# Mutating a nanobody against a PaaI family thioesterase

The target is a PaaI family thioesterase from Rhodovulum sulfidophilum.

Target sequence: MEIAERHSNAEGRMHGGVIASLLDAACGLPVRFIAPETDLVRAVTLTLSVSYIAAPKGPRVRATGRITGGGHRLVFSSGEVRDTDGRLIATATGSFKRLAPAAPGPTSKEPT

Starting nanobody, numbered sequentially along the chain: EVQLVESGGGLVQAGGSLRLSCVASGITFGNGLNAWYRQPPGNERDWVATIEGVIEVYADSVKGRFTVSRDNAKNTLYLQMNSLEPEDTATYYCWDRRNNIWGQGTLVTVSS

A model of the two together, with the target as the first chain:
Amino acid sequence: MEIAERHSNAEGRMHGGVIASLLDAACGLPVRFIAPETDLVRAVTLTLSVSYIAAPKGPRVRATGRITGGGHRLVFSSGEVRDTDGRLIATATGSFKRLAPAAPGPTSKEPT
Amino acid sequence: EVQLVESGGGLVQAGGSLRLSCVASGITFGNGLNAWYRQPPGNERDWVATIEGVIEVYADSVKGRFTVSRDNAKNTLYLQMNSLEPEDTATYYCWDRRNNIWGQGTLVTVSS
Repeated sequence: MEIAERHSNAEGRMHGGVIASLLDAACGLPVRFIAPETDLVRAVTLTLSVSYIAAPKGPRVRATGRITGGGHRLVFSSGEVRDTDGRLIATATGSFKRLAPAAPGPTSKEPT
Repeated sequence: EVQLVESGGGLVQAGGSLRLSCVASGITFGNGLNAWYRQPPGNERDWVATIEGVIEVYADSVKGRFTVSRDNAKNTLYLQMNSLEPEDTATYYCWDRRNNIWGQGTLVTVSS
């Protein structure tokens, strides 16, 4: 709760750490979708490289991410943060590892 | 009482535009994860776009042509579809991840 409100209260400027966290989420989100399924795949960030381009001119931004390459397990993604006027604020590239599906339950007889 | 209702589908010529709406009742979208999926006739369901907070991510087939957005005051999710192609013909479904709830779908037919 306070984290979301803290992000919302960054009047006129976003901190670089907030932008980086947003880019991590934006780059990672498309990695988790494998059509036709709706159960999102678990994934972890291996690397994230952020470039800070400009200061936002207002409190609101939009972020987007897309897969740029890789395979099923190791996936590369890129992301952007823009302000509401479309000005480029920051970019990122990253690599992600898709994790195997979690076991059905802790007492399952599923083979290892 | 808890439901998602899509609207805005219809028949449109290739190159045209449509805006789909998904109104939620009994739940609130908020900053949660919401998505659009589509099911082309005789085919499996495909992921189209996702919004979570300020993050928007898109399937490669619709990137640059479709925009997902959300108006929390109206508790409504939108999909703006531009430069429509016959391959975009499908029933479009709104999905709320937290409650795992789907709408009934709205049919989009793109004629050549």

All structures and binding effects here are computer predictions, not measurements.

Candidate 1 changes E to G at position 52, in the nanobody's CDR2, and N to H at position 99, in CDR3. Predicted recognition of the target is far poorer. E52 only grazes the target's L29, and neither new residue holds a steady contact. Elsewhere, the binder gains some packing but loses contacts with F33, P36 and T38 in a target loop. Glycine may loosen CDR2, though the two mutations can't be judged separately.

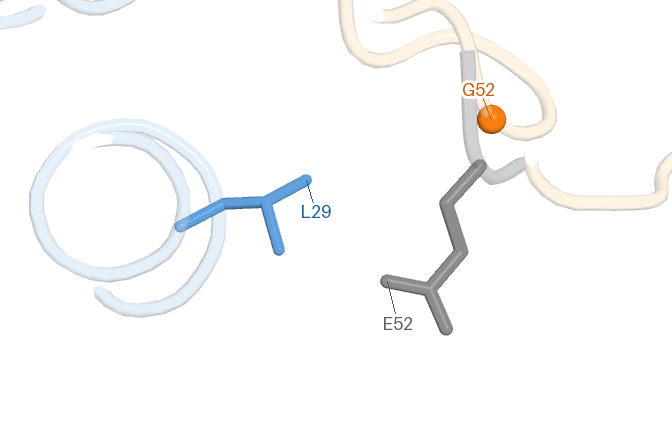
E to G at position 52 near the target's L29, with the old side chain in gray, the new in orange and target residues in blue. Each close-up shows one of several predicted models, with close polar atoms joined by dashes; the description keeps to bonds found in a majority of the models.

Candidate 2 makes three mutations to the starting design: L to A at position 33, E to T at position 52 and W to H at position 95. The modelled interaction suffers badly. The binder's L33, in CDR1, packs against the target's F33, and W95 brushes the target's T38. Their smaller replacements keep neither contact, and the pose shifts. Lost hydrophobic bulk is a plausible cause, since position 52 still skims the target's L29 as before.

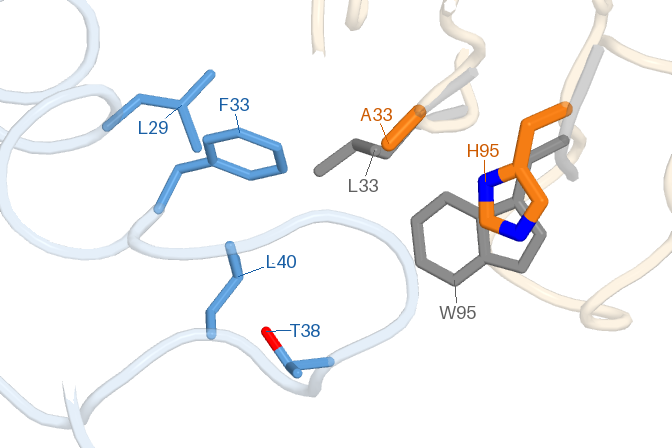
L to A at position 33 and W to H at position 95, with the target's L29, F33, T38 and L40.

Candidate 3 changes I to L at position 55 and R to S at position 97. Against the starting design, it loses heavily on predicted affinity. I55 normally rests on L22, A25 and A26 of a target helix, while R97 lies against the target's L40, close to the like-charged R32. The variant has no reliable pose, so we can't tell which change does the damage.

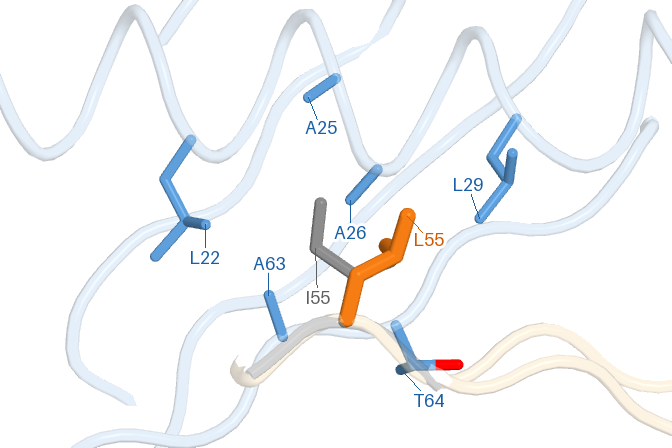
I to L at position 55, overlaid on the earlier pose beside the target's L22, A25, A26 and L29.

Candidate 4 has a single mutation, T to M at position 50 in CDR2. This binder is predicted to outperform the starting design. Threonine packs only on the target's F33, whereas the longer, nonpolar methionine also reaches L29. The binder's E56 adds a backbone hydrogen bond to the target's G65, although contacts from the binder's L33, Y37 and E44 to the target loop drop away. Fuller coverage of the hydrophobic patch probably explains the gain, and this becomes the best design so far.

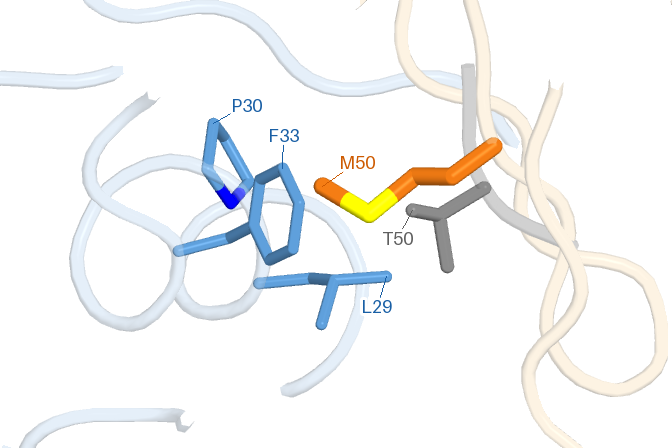
T to M at position 50, with the target's L29, P30 and F33.

Candidate 5 builds on M50, changing V to I at position 54, I to S at position 55 and E to F at position 56. Predicted recognition is much poorer. In the best design so far, V54 and E56 form backbone hydrogen bonds with a target strand at A63 and G65, E56 makes a salt bridge to the target's R62, and I55 covers the helix. The variant finds no dependable pose, perhaps because it gives up a hydrophobic anchor and a charge pair together.

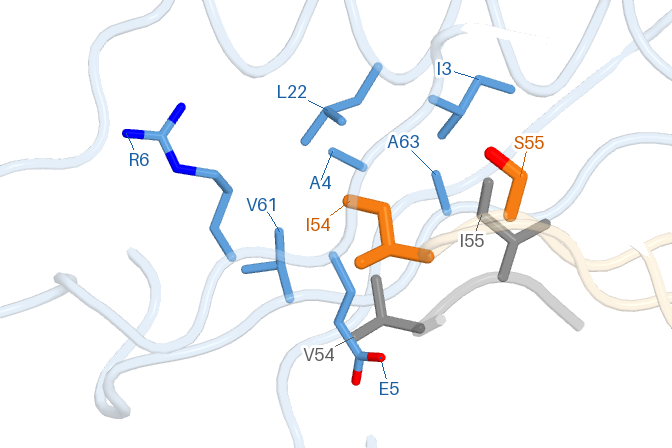
V to I at position 54 and I to S at position 55, with target residues including L22, V61 and A63.

Candidate 6 changes V to T at position 54 and E to Y at position 56. The computed interaction suffers. Both positions keep their backbone bonds to the target's A63, but the more polar T54 loses valine's packing on the target's M1 and L22. Y56 leans on the target's R62 without a charge to pair with it, and the bond to G65 is gone. Either set of losses could account for the decline.

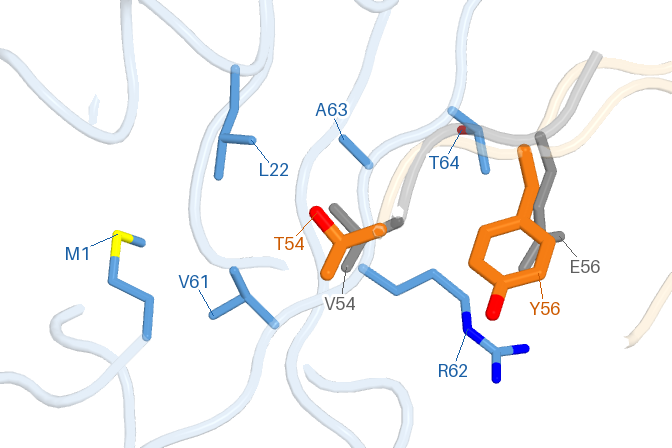
E to Y at position 56 and V to T at position 54, with the target's M1, L22, R62 and A63.

Candidate 7 changes I to F at position 55 and W to Y at position 95. On predicted affinity it loses by a wide margin to the best design so far. W95 has only a glancing contact with the target's F33, while I55 sits against the helix at L22, A25 and A26. A rigid ring may not fit there, but with two mutations and no trustworthy pose, that is a guess.

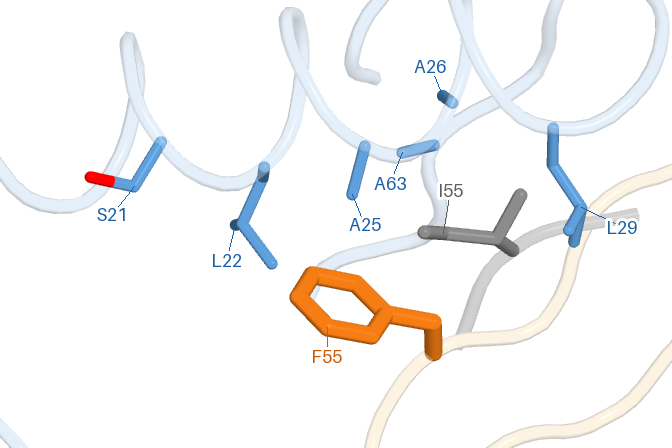
I to F at position 55, beside the target's L22, A25, A26 and L29.

Candidate 8 changes M to I at position 50 and E to D at position 52. The binder is expected to perform about like the best design so far. I50 keeps the target's F33 but no longer reaches L29, which D52 grazes just as glutamate does. The backbone bond from the binder's E56 to the target's G65 also goes. These losses appear to cost little, but with no gain, M50 and E52 stay.

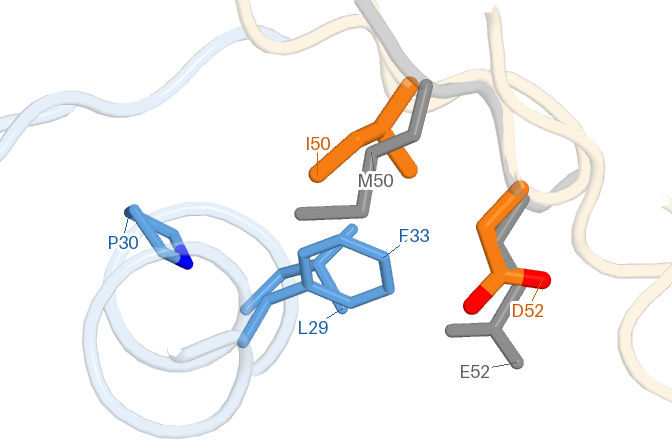
M to I at position 50 and E to D at position 52, with the target's L29, P30 and F33.

Candidate 9 changes M to L at position 50 and R to Y at position 97. Predicted recognition of the target is essentially intact. L50 holds the target's F33 and lets go of L29, which the binder's L33 picks up. Y97 packs on the target's L40 as arginine does, suggesting that this contact needs reach more than charge. Neither mutation is carried forward.

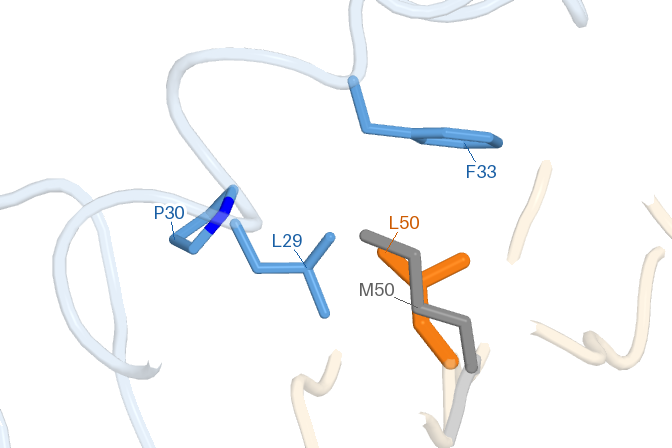
M to L at position 50, with the target's L29, P30 and F33.

Candidate 10 changes E to L at position 52, I to P at position 55 and E to R at position 56. The modelled interaction suffers severely, and no convincing pose emerges. Proline restricts the backbone right between two binder residues that hydrogen-bond to the target strand. Arginine puts a positive charge where E56 pairs with the target's R62. Both are plausible liabilities, and the part played by L52 is unknown.

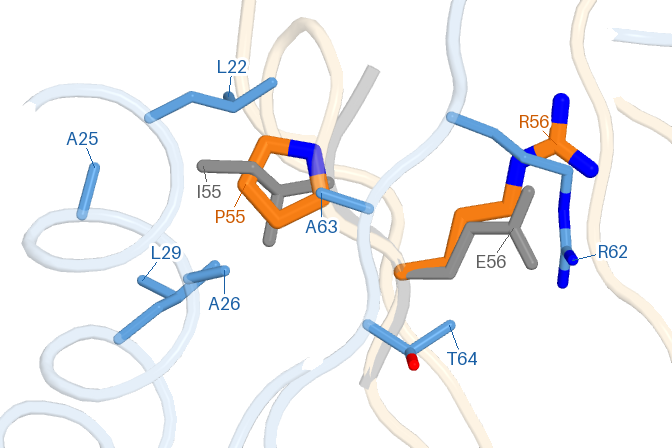
I to P at position 55 and E to R at position 56, overlaid on the earlier pose with the target's L22, A25, A26 and R62.

Candidate 11 changes only I to L at position 55. Against the best design so far, it loses heavily on predicted affinity, and its pose is uncertain. Leucine matches isoleucine in size and is similarly hydrophobic, but it branches one carbon farther from the backbone. The target's L22, A25 and A26 therefore seem to call for a particular shape. This mutation alone could also explain candidate 3.

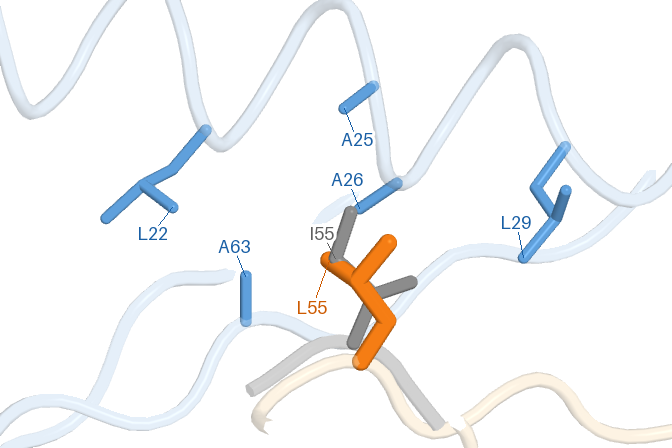
I to L at position 55, with the target's L22, A25, A26, L29 and A63.

Candidate 12 changes V to L at position 54, I to Y at position 55 and R to A at position 97. The binder is predicted to fall far short of the best design so far, with no settled pose. All three original residues pack on the target: V54 on M1 and L22, I55 on the helix, and R97 on L40. After candidate 11, replacing I55 is the leading suspect, though the others may contribute.

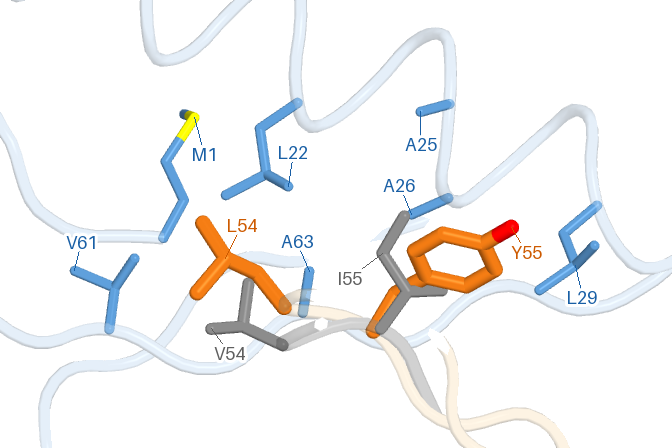
I to Y at position 55 and V to L at position 54, overlaid on the earlier pose with the target's M1, L22, A25 and A26.

Candidate 13 changes L to V at position 33, M to I at position 50 and R to K at position 97. Predicted recognition is poorer. The binder's L33 packs on the target's L40 in the best design so far, and the shorter valine hardly reaches it. I50 again gives up the target's L29, while K97 preserves arginine's contact with L40. Thinner hydrophobic packing at two sites may be the cause.

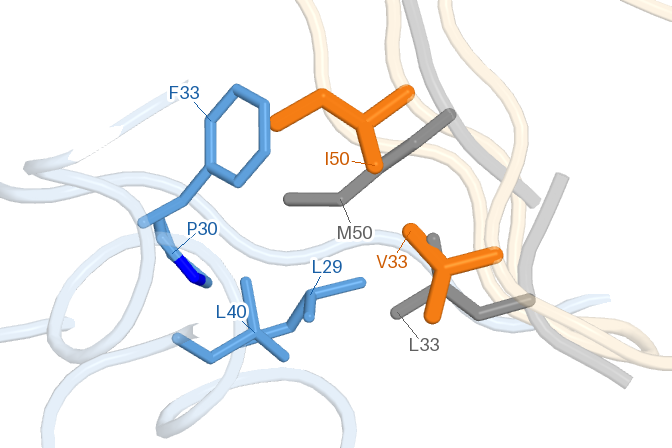
M to I at position 50 and L to V at position 33, with the target's L29, P30, F33 and L40.

Candidate 14 changes W to Y at position 95 and R to K at position 97. The computed interaction benefits. Where tryptophan just brushes the target's F33, Y95 packs on P36 and hydrogen-bonds to the backbone of E37. K97 trades packing on the target's L40 for F33 and bonds to the backbone of T38. The binder's L33, E52 and N100 also gain packing, while its W47 loses some. Exposed loop backbone suits hydrogen-bond donors like tyrosine and lysine, which may explain the gain. The pair shares the credit and joins M50 in the best design so far.

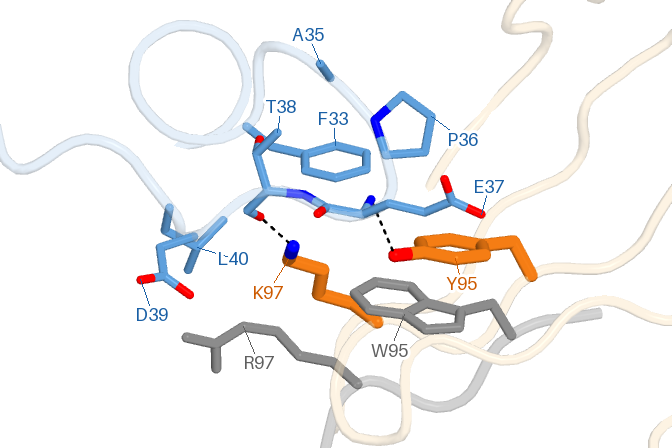
R to K at position 97 and W to Y at position 95, with the target's F33, P36, E37, T38 and L40.

Candidate 15 changes M to T at position 50, E to D at position 56 and V to W at position 57. Against the best design so far, it wins on predicted affinity. The shorter D56 keeps the salt bridge to the target's R62 and the backbone bonds to A63 and G65, and adds two hydrogen bonds with T64. W57 retains valine's contacts with the target's L29, P30 and G65 and extends to F33. T50 touches only F33, so the large ring may make methionine's reach unnecessary. No mutation is isolated here, and all three are carried forward.

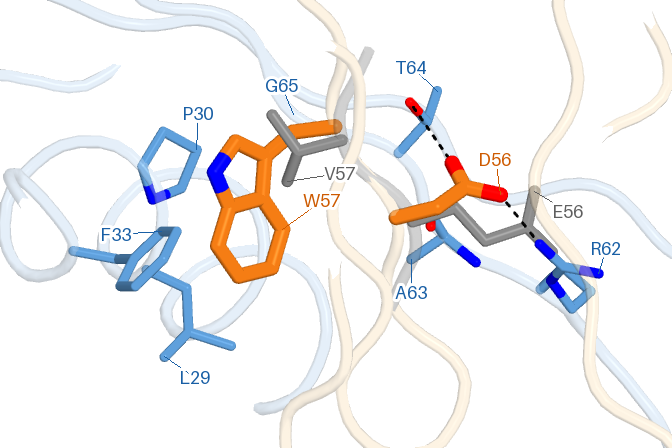
E to D at position 56 and V to W at position 57, with the target's L29, P30, F33 and R62 through G65.

Candidate 16 changes E to Y at position 52, W to V at position 57 and K to Y at position 97. The binder is predicted to do far worse than the best design so far, and no clear pose forms. The mutations replace E52 at the target's L29, W57 across the hydrophobic patch, and K97, which now bonds to the target's T38 and packs on L40. V57 and Y97 are both tolerated in earlier designs, so Y52 or the new combination may be responsible.

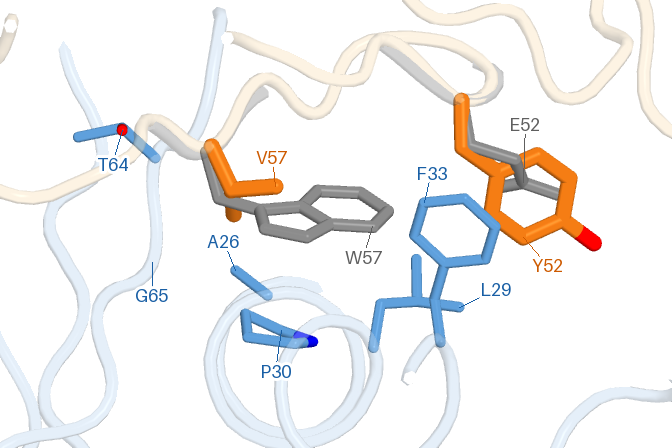
W to V at position 57 and E to Y at position 52, overlaid on the earlier pose with the target's L29, P30 and F33.

Candidate 17 changes I to T at position 55. Predicted recognition is far poorer, with no reliable pose. By now I55 covers the target's L29 as well as L22, A25 and A26. Threonine branches at the same carbon but is smaller and carries a hydroxyl. Taken with the leucine result, this suggests the site needs both isoleucine's shape and its nonpolar bulk.

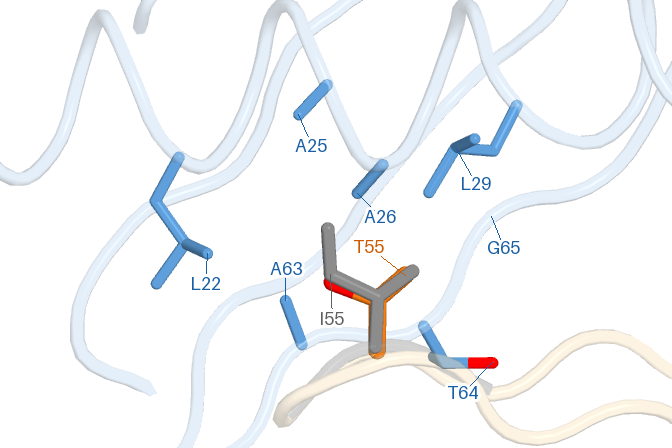
I to T at position 55, overlaid on the earlier pose with the target's L22, A25, A26 and L29.

Candidate 18 changes K to T at position 97. The modelled interaction suffers greatly, and the binder's placement becomes uncertain. Lysine packs against the target's L40 and reaches the backbone of T38, and threonine is probably too short for either job. That fits the earlier designs, in which the larger arginine and tyrosine also reach L40.

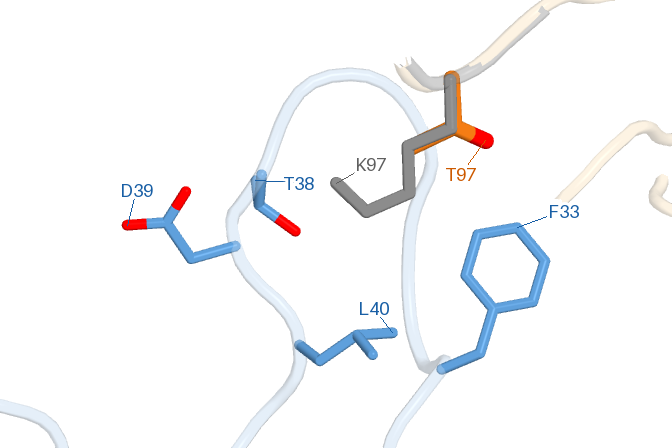
K to T at position 97, overlaid on the earlier pose with the target's F33, T38, D39 and L40.

Candidate 19 changes I to N at position 55 and Y to E at position 95. It loses heavily on predicted affinity to the best design so far, without a credible pose. Asparagine offers a polar amide to the nonpolar helix face that I55 covers. Glutamate removes the ring that packs on the target's P36 and E37, and could repel E37. Either mutation might be enough.

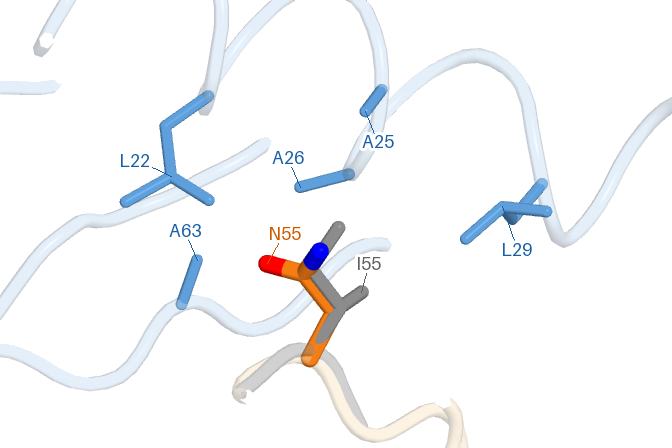
I to N at position 55, overlaid on the earlier pose with the target's L22, A25, A26 and L29.

The best design overall is candidate 15, which has a confidently modelled interface and is predicted to bind far better than the starting nanobody. Position 50 is back to threonine, leaving four mutations: E to D at position 56, V to W at position 57, W to Y at position 95 and R to K at position 97.

Final sequence: EVQLVESGGGLVQAGGSLRLSCVASGITFGNGLNAWYRQPPGNERDWVATIEGVIDWYADSVKGRFTVSRDNAKNTLYLQMNSLEPEDTATYYCYDKRNNIWGQGTLVTVSS

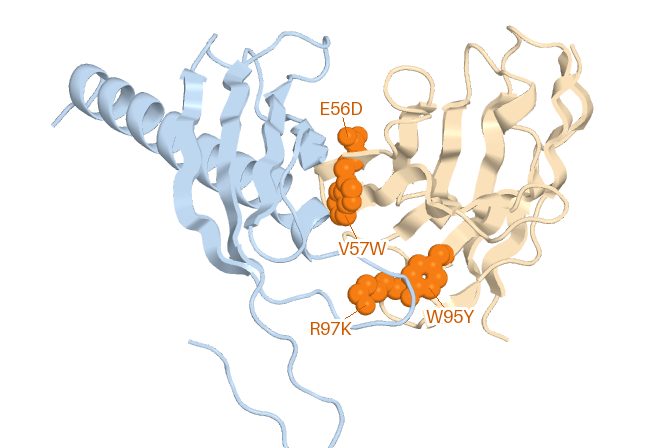
The whole final complex, with the target in pale blue, the binder in pale orange and the side chains that differ from the start as orange spheres.

So what does this target want? The predictions favor a binder whose positions 54 to 57 lie along the target's R62 to G65 strand while covering the neighboring helix. Isoleucine at position 55, against the target's L22, A25, A26 and L29, is the clearest preference, since every candidate that replaces it does far worse. Around it, the favored set is a nonpolar valine at 54, a short acid at 56 for the target's R62 and T64, and a broad aromatic at 57 over L29, P30 and F33. Position 50 appears more forgiving.

At the target's F33 to L40 loop, the predictions favor leucine at binder position 33, tyrosine at 95 and lysine at 97, combining packing with hydrogen bonds to the loop's backbone. They argue against even a conservative swap at 55 and against a short side chain at 97. More tentatively, because these changes are only tested alongside others, they also discourage removing the acid at 56, shrinking the leucine at 33 and replacing E52 with glycine or a bulky residue.